# Design review: a nanobody against a YceI-like domain

The target is a lipid/polyisoprenoid-binding YceI-like domain-containing protein from Pseudomonadota.

Target sequence: MSPKLFLILATLTFLVSAQQQPSLGHLNKALLKNYSFVERSLDPTGLKIEESRGEILFNAAGFTVNISTPFKERYEVTQERVTILDIDLNQSRIINLEDVDSIFIKALLNGIDDQSPNYEVSLTQPNILTLRPIDNSSNIDFIFNKEILGAIRYKDNLQIEHSIELTEL

Starting nanobody, numbered sequentially along the chain: QVQLVESGGGLVQAGGSLRLSCAASGYTDLISYTGWYRQAPGKERELVAGIFIRSGSTYYADSVKGRFTISRDNAKNTVYLQMNSLKPEDTAVYYCAAQIPFLLGLSYWGQGTQVTVSS

Structure prediction before any mutation:
Amino acid sequence: MSPKLFLILATLTFLVSAQQQPSLGHLNKALLKNYSFVERSLDPTGLKIEESRGEILFNAAGFTVNISTPFKERYEVTQERVTILDIDLNQSRIINLEDVDSIFIKALLNGIDDQSPNYEVSLTQPNILTLRPIDNSSNIDFIFNKEILGAIRYKDNLQIEHSIELTEL
Amino acid sequence: QVQLVESGGGLVQAGGSLRLSCAASGYTDLISYTGWYRQAPGKERELVAGIFIRSGSTYYADSVKGRFTISRDNAKNTVYLQMNSLKPEDTAVYYCAAQIPFLLGLSYWGQGTQVTVSS
Repeated sequence: MSPKLFLILATLTFLVSAQQQPSLGHLNKALLKNYSFVERSLDPTGLKIEESRGEILFNAAGFTVNISTPFKERYEVTQERVTILDIDLNQSRIINLEDVDSIFIKALLNGIDDQSPNYEVSLTQPNILTLRPIDNSSNIDFIFNKEILGAIRYKDNLQIEHSIELTEL
Repeated sequence: QVQLVESGGGLVQAGGSLRLSCAASGYTDLISYTGWYRQAPGKERELVAGIFIRSGSTYYADSVKGRFTISRDNAKNTVYLQMNSLKPEDTAVYYCAAQIPFLLGLSYWGQGTQVTVSS
């Protein structure tokens, strides 16, 4: 194999590898799509405690979560408020978003900005973009299959790990 | 807003029992999960027991399985931790914490109640 042919193969391999890495642009576009999901709550040892299934619908105004199992619930999150609807019990509640102190919610609502003073974003593995809050709350992992967002993982401040597996609708 | 008030702590001899209570007020219909946590001096806060309110699914740390029982009284918006066969190693400040829908990451903590188990 000639030195020129080897150099061309090496550069092609490098370009293909770079195209498979998720970018902040891929993440922010993914947060404008619709998904079915499976969420699993895990104890500190990694054993499943509970599972829920439903849809998560992202758009520029916010996001909506429709839980179908084990109980039917709807969560509507906007810049102004969170509306919580327990469909099985036909009950609702509204919480002002200003009363919700969560970097996770703000990232999902506003998209992710690498210039934010509130968190850092980095590629912690070839397929994982990690949001690290400055306030030392737990990291949020956005896990990709190539350019497609496949999962979100984070540990809440109650030490419950949440694994949300997403399938694009 | 959710407020949590723990009670039932105190001094007890090894082998004894205590029942802790976590009374919730405010937006209690939104609580999806309640857990008991403990922090001994110089240690990290650890999850001891938890309950998912609607399903009734429970969790226990290995160190307390068979000795502690978490339960709930829906009518009183109160979660209990029955602690039996207490050991000196169970000495800690015990906290309850509640979660309003886990996707929102909202959690509330009580101020804690001291449990001291003497040898």

The structures are modelled, and the binding changes described here are a computational model's predictions, not observations.

## Phenylalanine 102 to methionine

The phenylalanine 102 to methionine variant was predicted to be no different in binding from the incumbent, here the starting design, which stayed in place. Phe102 sits in CDR3 of the binder. It packed against the target's Glu39 and His162, and its backbone hydrogen-bonded to Tyr154. Met102 kept only slight contact with those three residues. Methionine is also large and hydrophobic, which may be why the swap cost little.

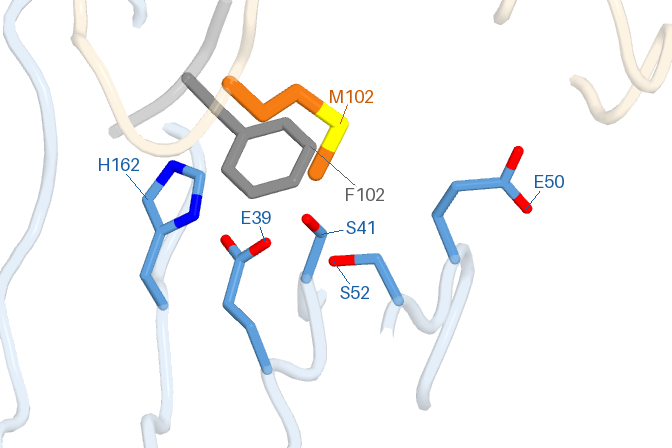
Methionine 102 (orange) over the original phenylalanine (gray), with target residues Glu39, Ser41, Glu50, Ser52 and His162 in blue. The close-ups each come from a single predicted structure, whose polar contacts are dashed; the text goes by what most predictions agree on, which may be fewer bonds.

## Leucine 103 to phenylalanine

One would expect the leucine 103 to phenylalanine variant to bind the target just as tightly as the incumbent, so the starting design was kept. Leu103, also in CDR3, packed on the target's Val65. Phe103 reached more of the surface, touching Phe37, Ile56, Val65 and Ile164, and its backbone hydrogen-bonded to Tyr154. Meanwhile, Ser55 in CDR2 lost its hydrogen bond to Glu50. That loss may have offset the added hydrophobic contact.

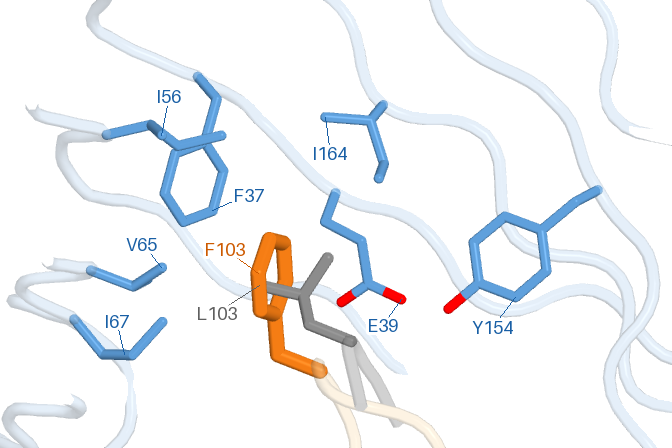
Phenylalanine 103 in place of leucine, shown with target residues Phe37, Glu39, Ile56, Val65, Ile67, Tyr154 and Ile164.

## Glutamine 99 to lysine

Mutant glutamine 99 to lysine; the target binding was predicted to be diminished, and the incumbent stood. Gln99 in CDR3 hydrogen-bonded to the target's Asp156 and packed on Leu158. Lys99 kept both neighbors, formed a salt bridge with Asp156 and added a hydrogen bond to His162. On contacts alone this looks like a gain, so they do not explain the result. One possibility is that burying lysine's charge cost more than the new salt bridge returned.

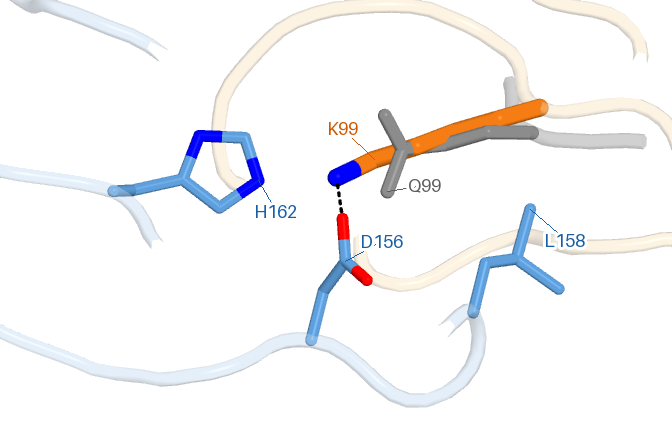
Lysine 99 in place of glutamine, shown with target residues Asp156, Leu158 and His162.

## Aspartate 29 to leucine

The aspartate 29 to leucine variant was predicted to be a weaker binder than the incumbent, which was retained. Asp29, in CDR1, formed a salt bridge with the target's Arg93. Leu29 could not, and packed on Leu89 instead. The whole modelled pose shifted: Arg54 lost its salt bridge with Asp86, and Leu30 and Pro101 lost their contacts with Arg93 and Tyr75, while Tyr27, Phe52 and Ser55 picked up new ones. The likeliest reason for the loss is that an uncharged side chain left Arg93 without its partner.

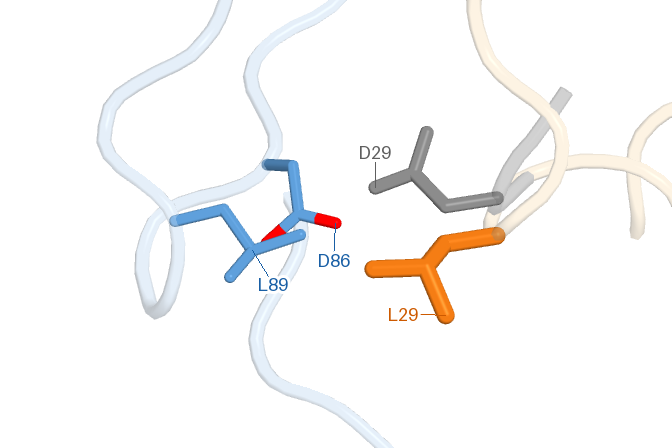
Leucine 29 in the shifted pose, with the old binder laid over it and target residues Asp86 and Leu89 drawn.

## Serine 107 to proline

One would expect the serine 107 to proline variant to bind the target more weakly than the incumbent, and the starting design remained the reference. Ser107, near the end of CDR3, hydrogen-bonded to the target's Asn157 and packed on Leu158. For Pro107 the model gave no binding arrangement it could trust, so there are no new contacts to read. Proline is rigid and has no polar side-chain group, which may have disturbed the loop as well as removing the hydrogen bond.

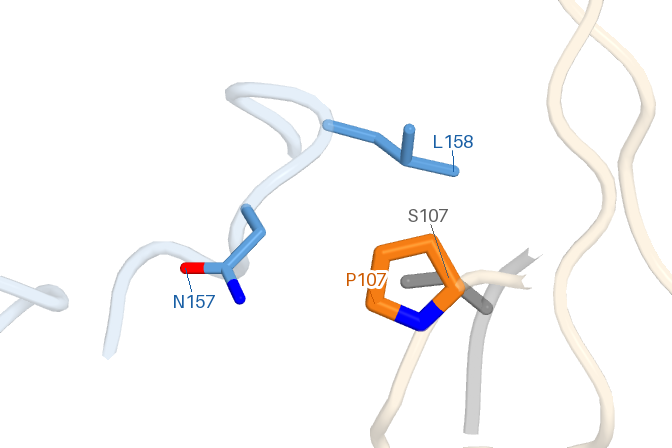
Proline 107 in place of serine, shown with target residues Asn157 and Leu158.

## Proline 101 to alanine

Mutant proline 101 to alanine; the target binding was predicted to be greatly enhanced, and this variant became the new incumbent. Pro101 in CDR3 packed on the target's Tyr75. Ala101 still touched Tyr75 and also met Ile84. Nearby, Ile100 gained contact with Ile84, and Phe102 with Ser41 and Ile160, while Leu104 gave up Val82. Alanine is smaller and less rigid than proline, which probably let this part of the loop settle more closely onto the target.

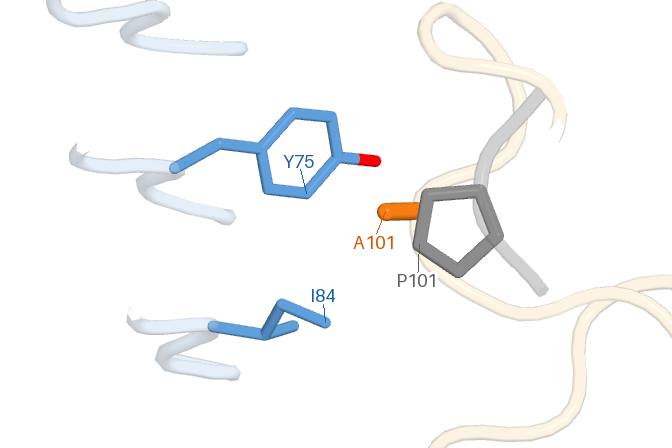
Alanine 101 in place of proline, shown with target residues Tyr75 and Ile84.

## Serine 107 to aspartate

The serine 107 to aspartate variant was predicted to be no different in binding from the incumbent, so the alanine 101 design was kept. In that design Ser107 only packed on the target's Leu158. Asp107 kept this contact, packed on Asn157 and hydrogen-bonded to it, but the backbone hydrogen bond from Gly105 to Tyr154 disappeared. The polar gain and the backbone loss may roughly have cancelled.

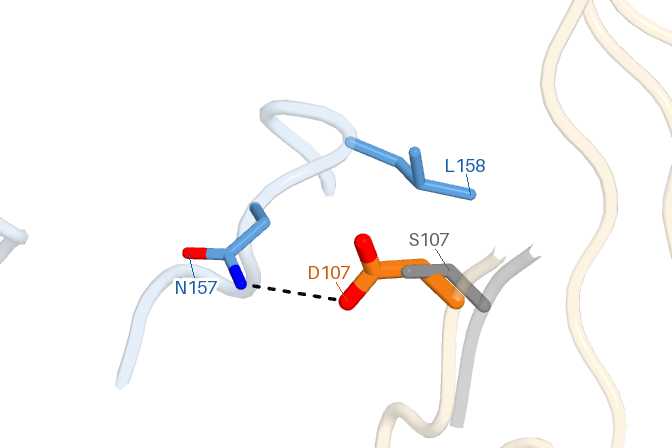
Aspartate 107 in place of serine, shown with target residues Asn157 and Leu158.

## Alanine 101 to tyrosine

One would expect the alanine 101 to tyrosine variant to bind the target more weakly than the incumbent, which held its place. Tyr101 touched the same target residues as Ala101, Tyr75 and Ile84. Its neighbors did change: Leu47 lost Pro44, Ile100 lost Ile84 and Phe102 lost Ser41, although Phe52, Ser57 and Tyr59 gained contacts in exchange. The large side chain probably displaced the residues around it.

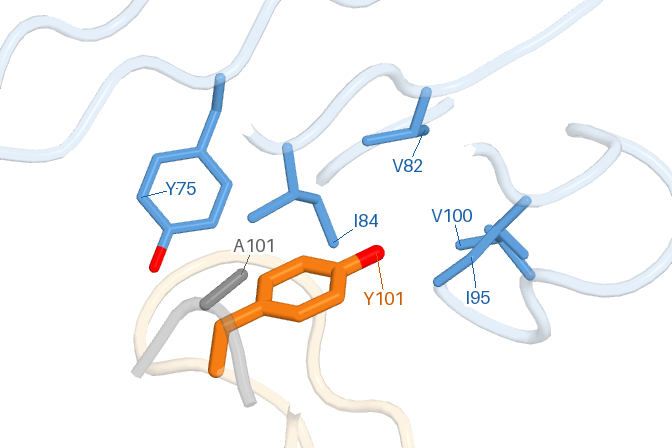
Tyrosine 101 in place of alanine, shown with target residues Tyr75, Val82, Ile84, Ile95 and Val100.

## Phenylalanine 102 to methionine, with alanine 101 present

Mutant phenylalanine 102 to methionine; the target binding was predicted to be preserved, and the incumbent did not change. With alanine at 101, Phe102 packed on the target's Ser41, Ile160 and His162, and its backbone hydrogen-bonded to Tyr75. Met102 packed on Ser41 and Glu50, with its backbone bonded to His162 instead. Phe52 and Gln99 each lost a contact, while Tyr59 and Leu103 each gained one. As in the starting design, one bulky hydrophobic residue seems able to stand in for the other.

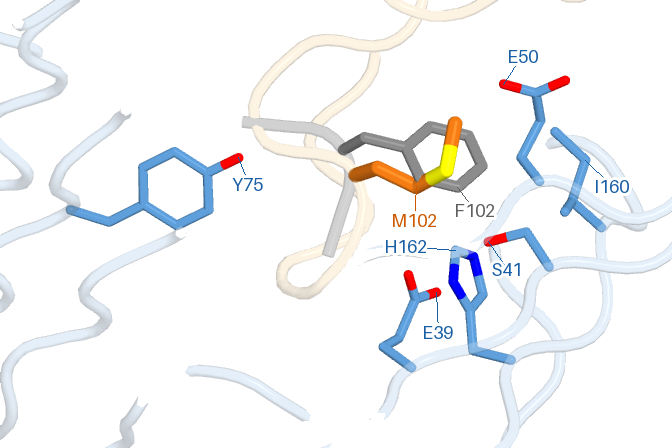
Methionine 102 in the alanine 101 design, shown with target residues Glu39, Ser41, Glu50, Tyr75, Ile160 and His162.

## Leucine 104 to isoleucine

The leucine 104 to isoleucine variant was predicted to be a weaker binder than the incumbent, which carried on unchanged. Leu104 in CDR3 packed on the target's Phe63, Tyr75 and Ile105. Ile104 kept the last two but lost Phe63, and Gly105 lost its backbone hydrogen bond to Tyr154. The two side chains are equally hydrophobic in broad terms, so the difference probably lies in shape: isoleucine branches closer to the backbone.

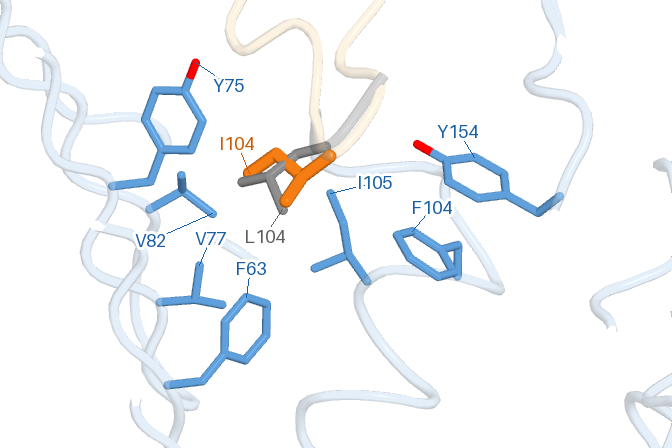
Isoleucine 104 in place of leucine, shown with target residues Phe63, Tyr75, Val77, Val82, Phe104, Ile105 and Tyr154.

## Glycine 105 to glutamate

One would expect the glycine 105 to glutamate variant to bind the target more weakly than the incumbent, which was kept. Gly105 in CDR3 contributed a backbone hydrogen bond to the target's Tyr154. Glu105 lost that bond and packed on Tyr154 and Asp156. Ala101 also lost Ile84, and Phe102 lost Ser41 and Ile160. Placing a negative charge beside Asp156, itself negative, was probably unfavorable.

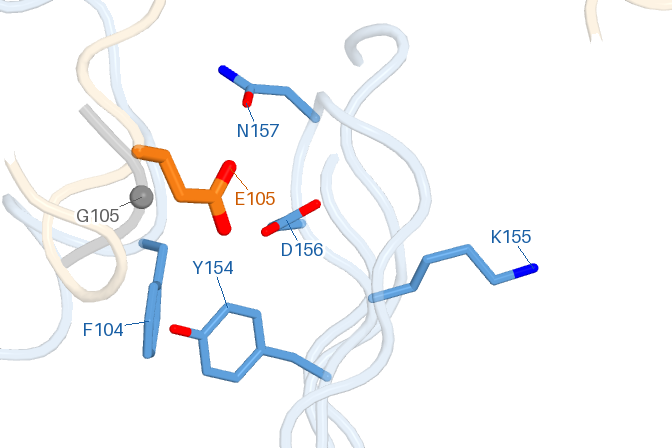
Glutamate 105 in place of glycine, shown with target residues Phe104, Tyr154, Lys155, Asp156 and Asn157.

## Tyrosine 27 to glutamine

Mutant tyrosine 27 to glutamine; the target binding was predicted to be preserved, and the incumbent stayed. Tyr27 in CDR1 packed on the target's Arg93, and Gln27 did the same, while neighboring Leu30 gained contact with Gln91 and Ser92. The aromatic ring does not appear essential here, perhaps because a polar side chain can also sit comfortably against arginine.

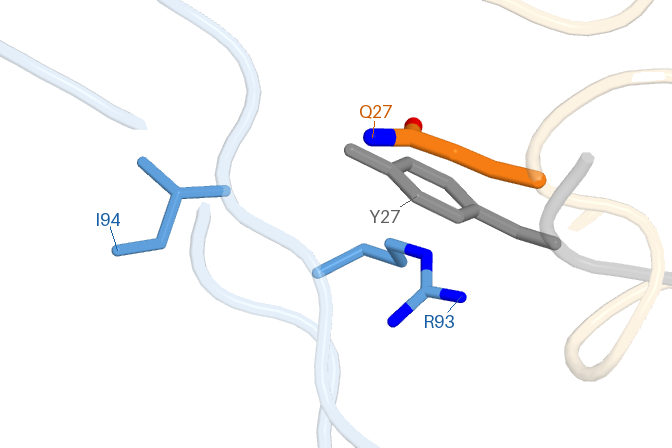
Glutamine 27 in place of tyrosine, shown with target residues Arg93 and Ile94.

## Leucine 104 to valine

The leucine 104 to valine variant was predicted to be a weaker binder than the incumbent, which remained in place. Val104 kept Tyr75, lost Phe63 and Ile105, and touched Val82 and Val100 instead. Contacts from Gln99, Ile100 and Phe102 to the target's Leu158, Ile84 and Ser41 also went. Valine is shorter than leucine and, like isoleucine, branches near the backbone; either feature could explain the poorer fit.

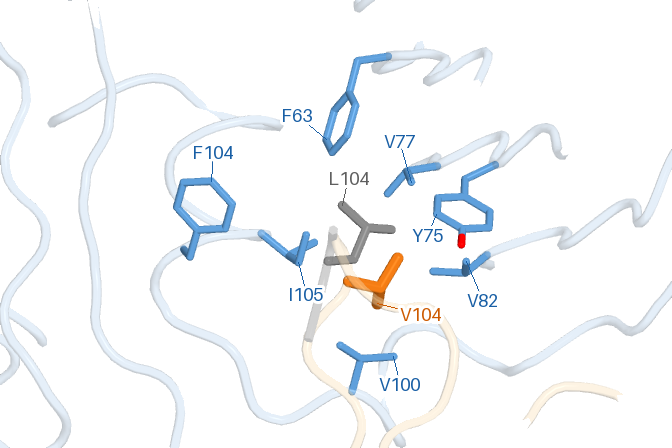
Valine 104 in place of leucine, shown with target residues Phe63, Tyr75, Val77, Val82, Val100, Phe104 and Ile105.

## Alanine 101 to phenylalanine

One would expect the alanine 101 to phenylalanine variant to bind the target more weakly than the incumbent, so alanine was retained. Phe101 packed on the target's Val65, Ile67 and Tyr75, more hydrophobic surface than alanine reached. Yet Ile100 lost Ile84, and Phe102 lost Ser41 and Ile160. As with tyrosine, bulk at this position probably pushed neighboring residues out of place.

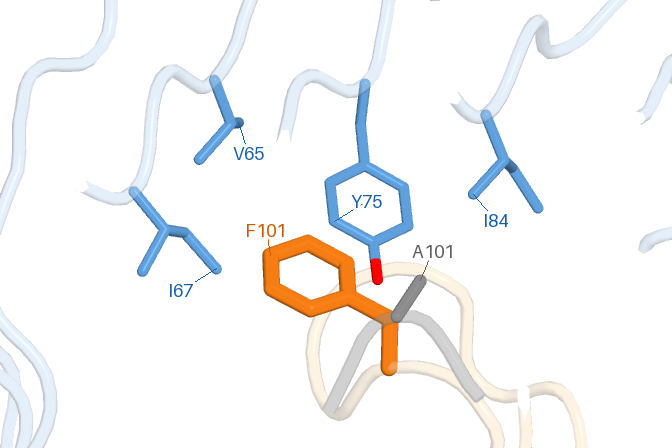
Phenylalanine 101 in place of alanine, shown with target residues Val65, Ile67, Tyr75 and Ile84.

## Leucine 106 to tyrosine

Mutant leucine 106 to tyrosine; the target binding was predicted to be greatly diminished, and the incumbent stood. Leu106 in CDR3 packed on the target's Val100 and Ile105. Tyr106 kept only Val100, and the backbone hydrogen bond from Gly105 to Tyr154 was lost. A large ring with a polar hydroxyl probably suits this hydrophobic spot poorly.

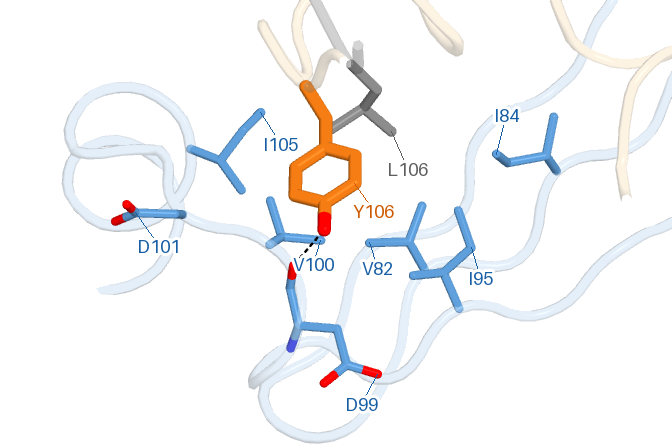
Tyrosine 106 in place of leucine, shown with target residues Val82, Ile84, Ile95, Asp99, Val100, Asp101 and Ile105.

## Leucine 106 to isoleucine

The leucine 106 to isoleucine variant was predicted to be a stronger binder than the incumbent, and it took over that role. Ile106 kept Ile105 but no longer touched Val100, while Ile100 gained contact with the target's Ile95. These small changes do not clearly account for the gain. Isoleucine stays hydrophobic but has a different shape, which may fit better.

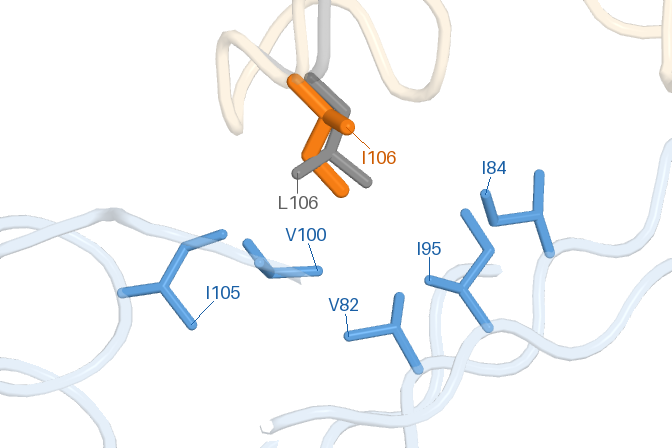
Isoleucine 106 in place of leucine, shown with target residues Val82, Ile84, Ile95, Val100 and Ile105.

## The best design

The overall best carries two mutations, proline 101 to alanine and leucine 106 to isoleucine, and is predicted to bind far more tightly than the starting nanobody.

Best design: QVQLVESGGGLVQAGGSLRLSCAASGYTDLISYTGWYRQAPGKERELVAGIFIRSGSTYYADSVKGRFTISRDNAKNTVYLQMNSLKPEDTAVYYCAAQIAFLLGISYWGQGTQVTVSS

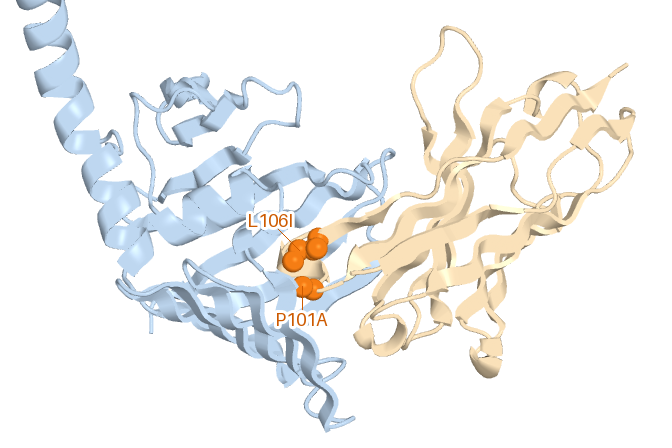
The whole modelled complex, with the target in pale blue, the binder in pale orange and the two changed side chains, at 101 and 106, as orange spheres.

## What this target wants from a binder

The predictions favor a CDR3 that lays compact hydrophobic side chains on the target's strands. Position 101 wants alanine: proline, tyrosine and phenylalanine all ranked lower. Position 104 wants leucine rather than isoleucine or valine, whereas position 106 favors isoleucine over leucine and rejects tyrosine, so a branched side chain must be judged site by site. Position 102 accepts phenylalanine or methionine, and 103 accepted leucine or phenylalanine in the starting design.

Around these, keep glycine at 105 and glutamine at 99, where glutamate and lysine respectively were predicted to weaken binding. Serine or aspartate suits 107, but proline should be avoided. In CDR1, keep the negative charge of Asp29 opposite the target's Arg93; position 27 is more forgiving. Arg54, which forms salt bridges with Asp86 and Asp88 in the best model, looks worth keeping too, though no variant tested it directly.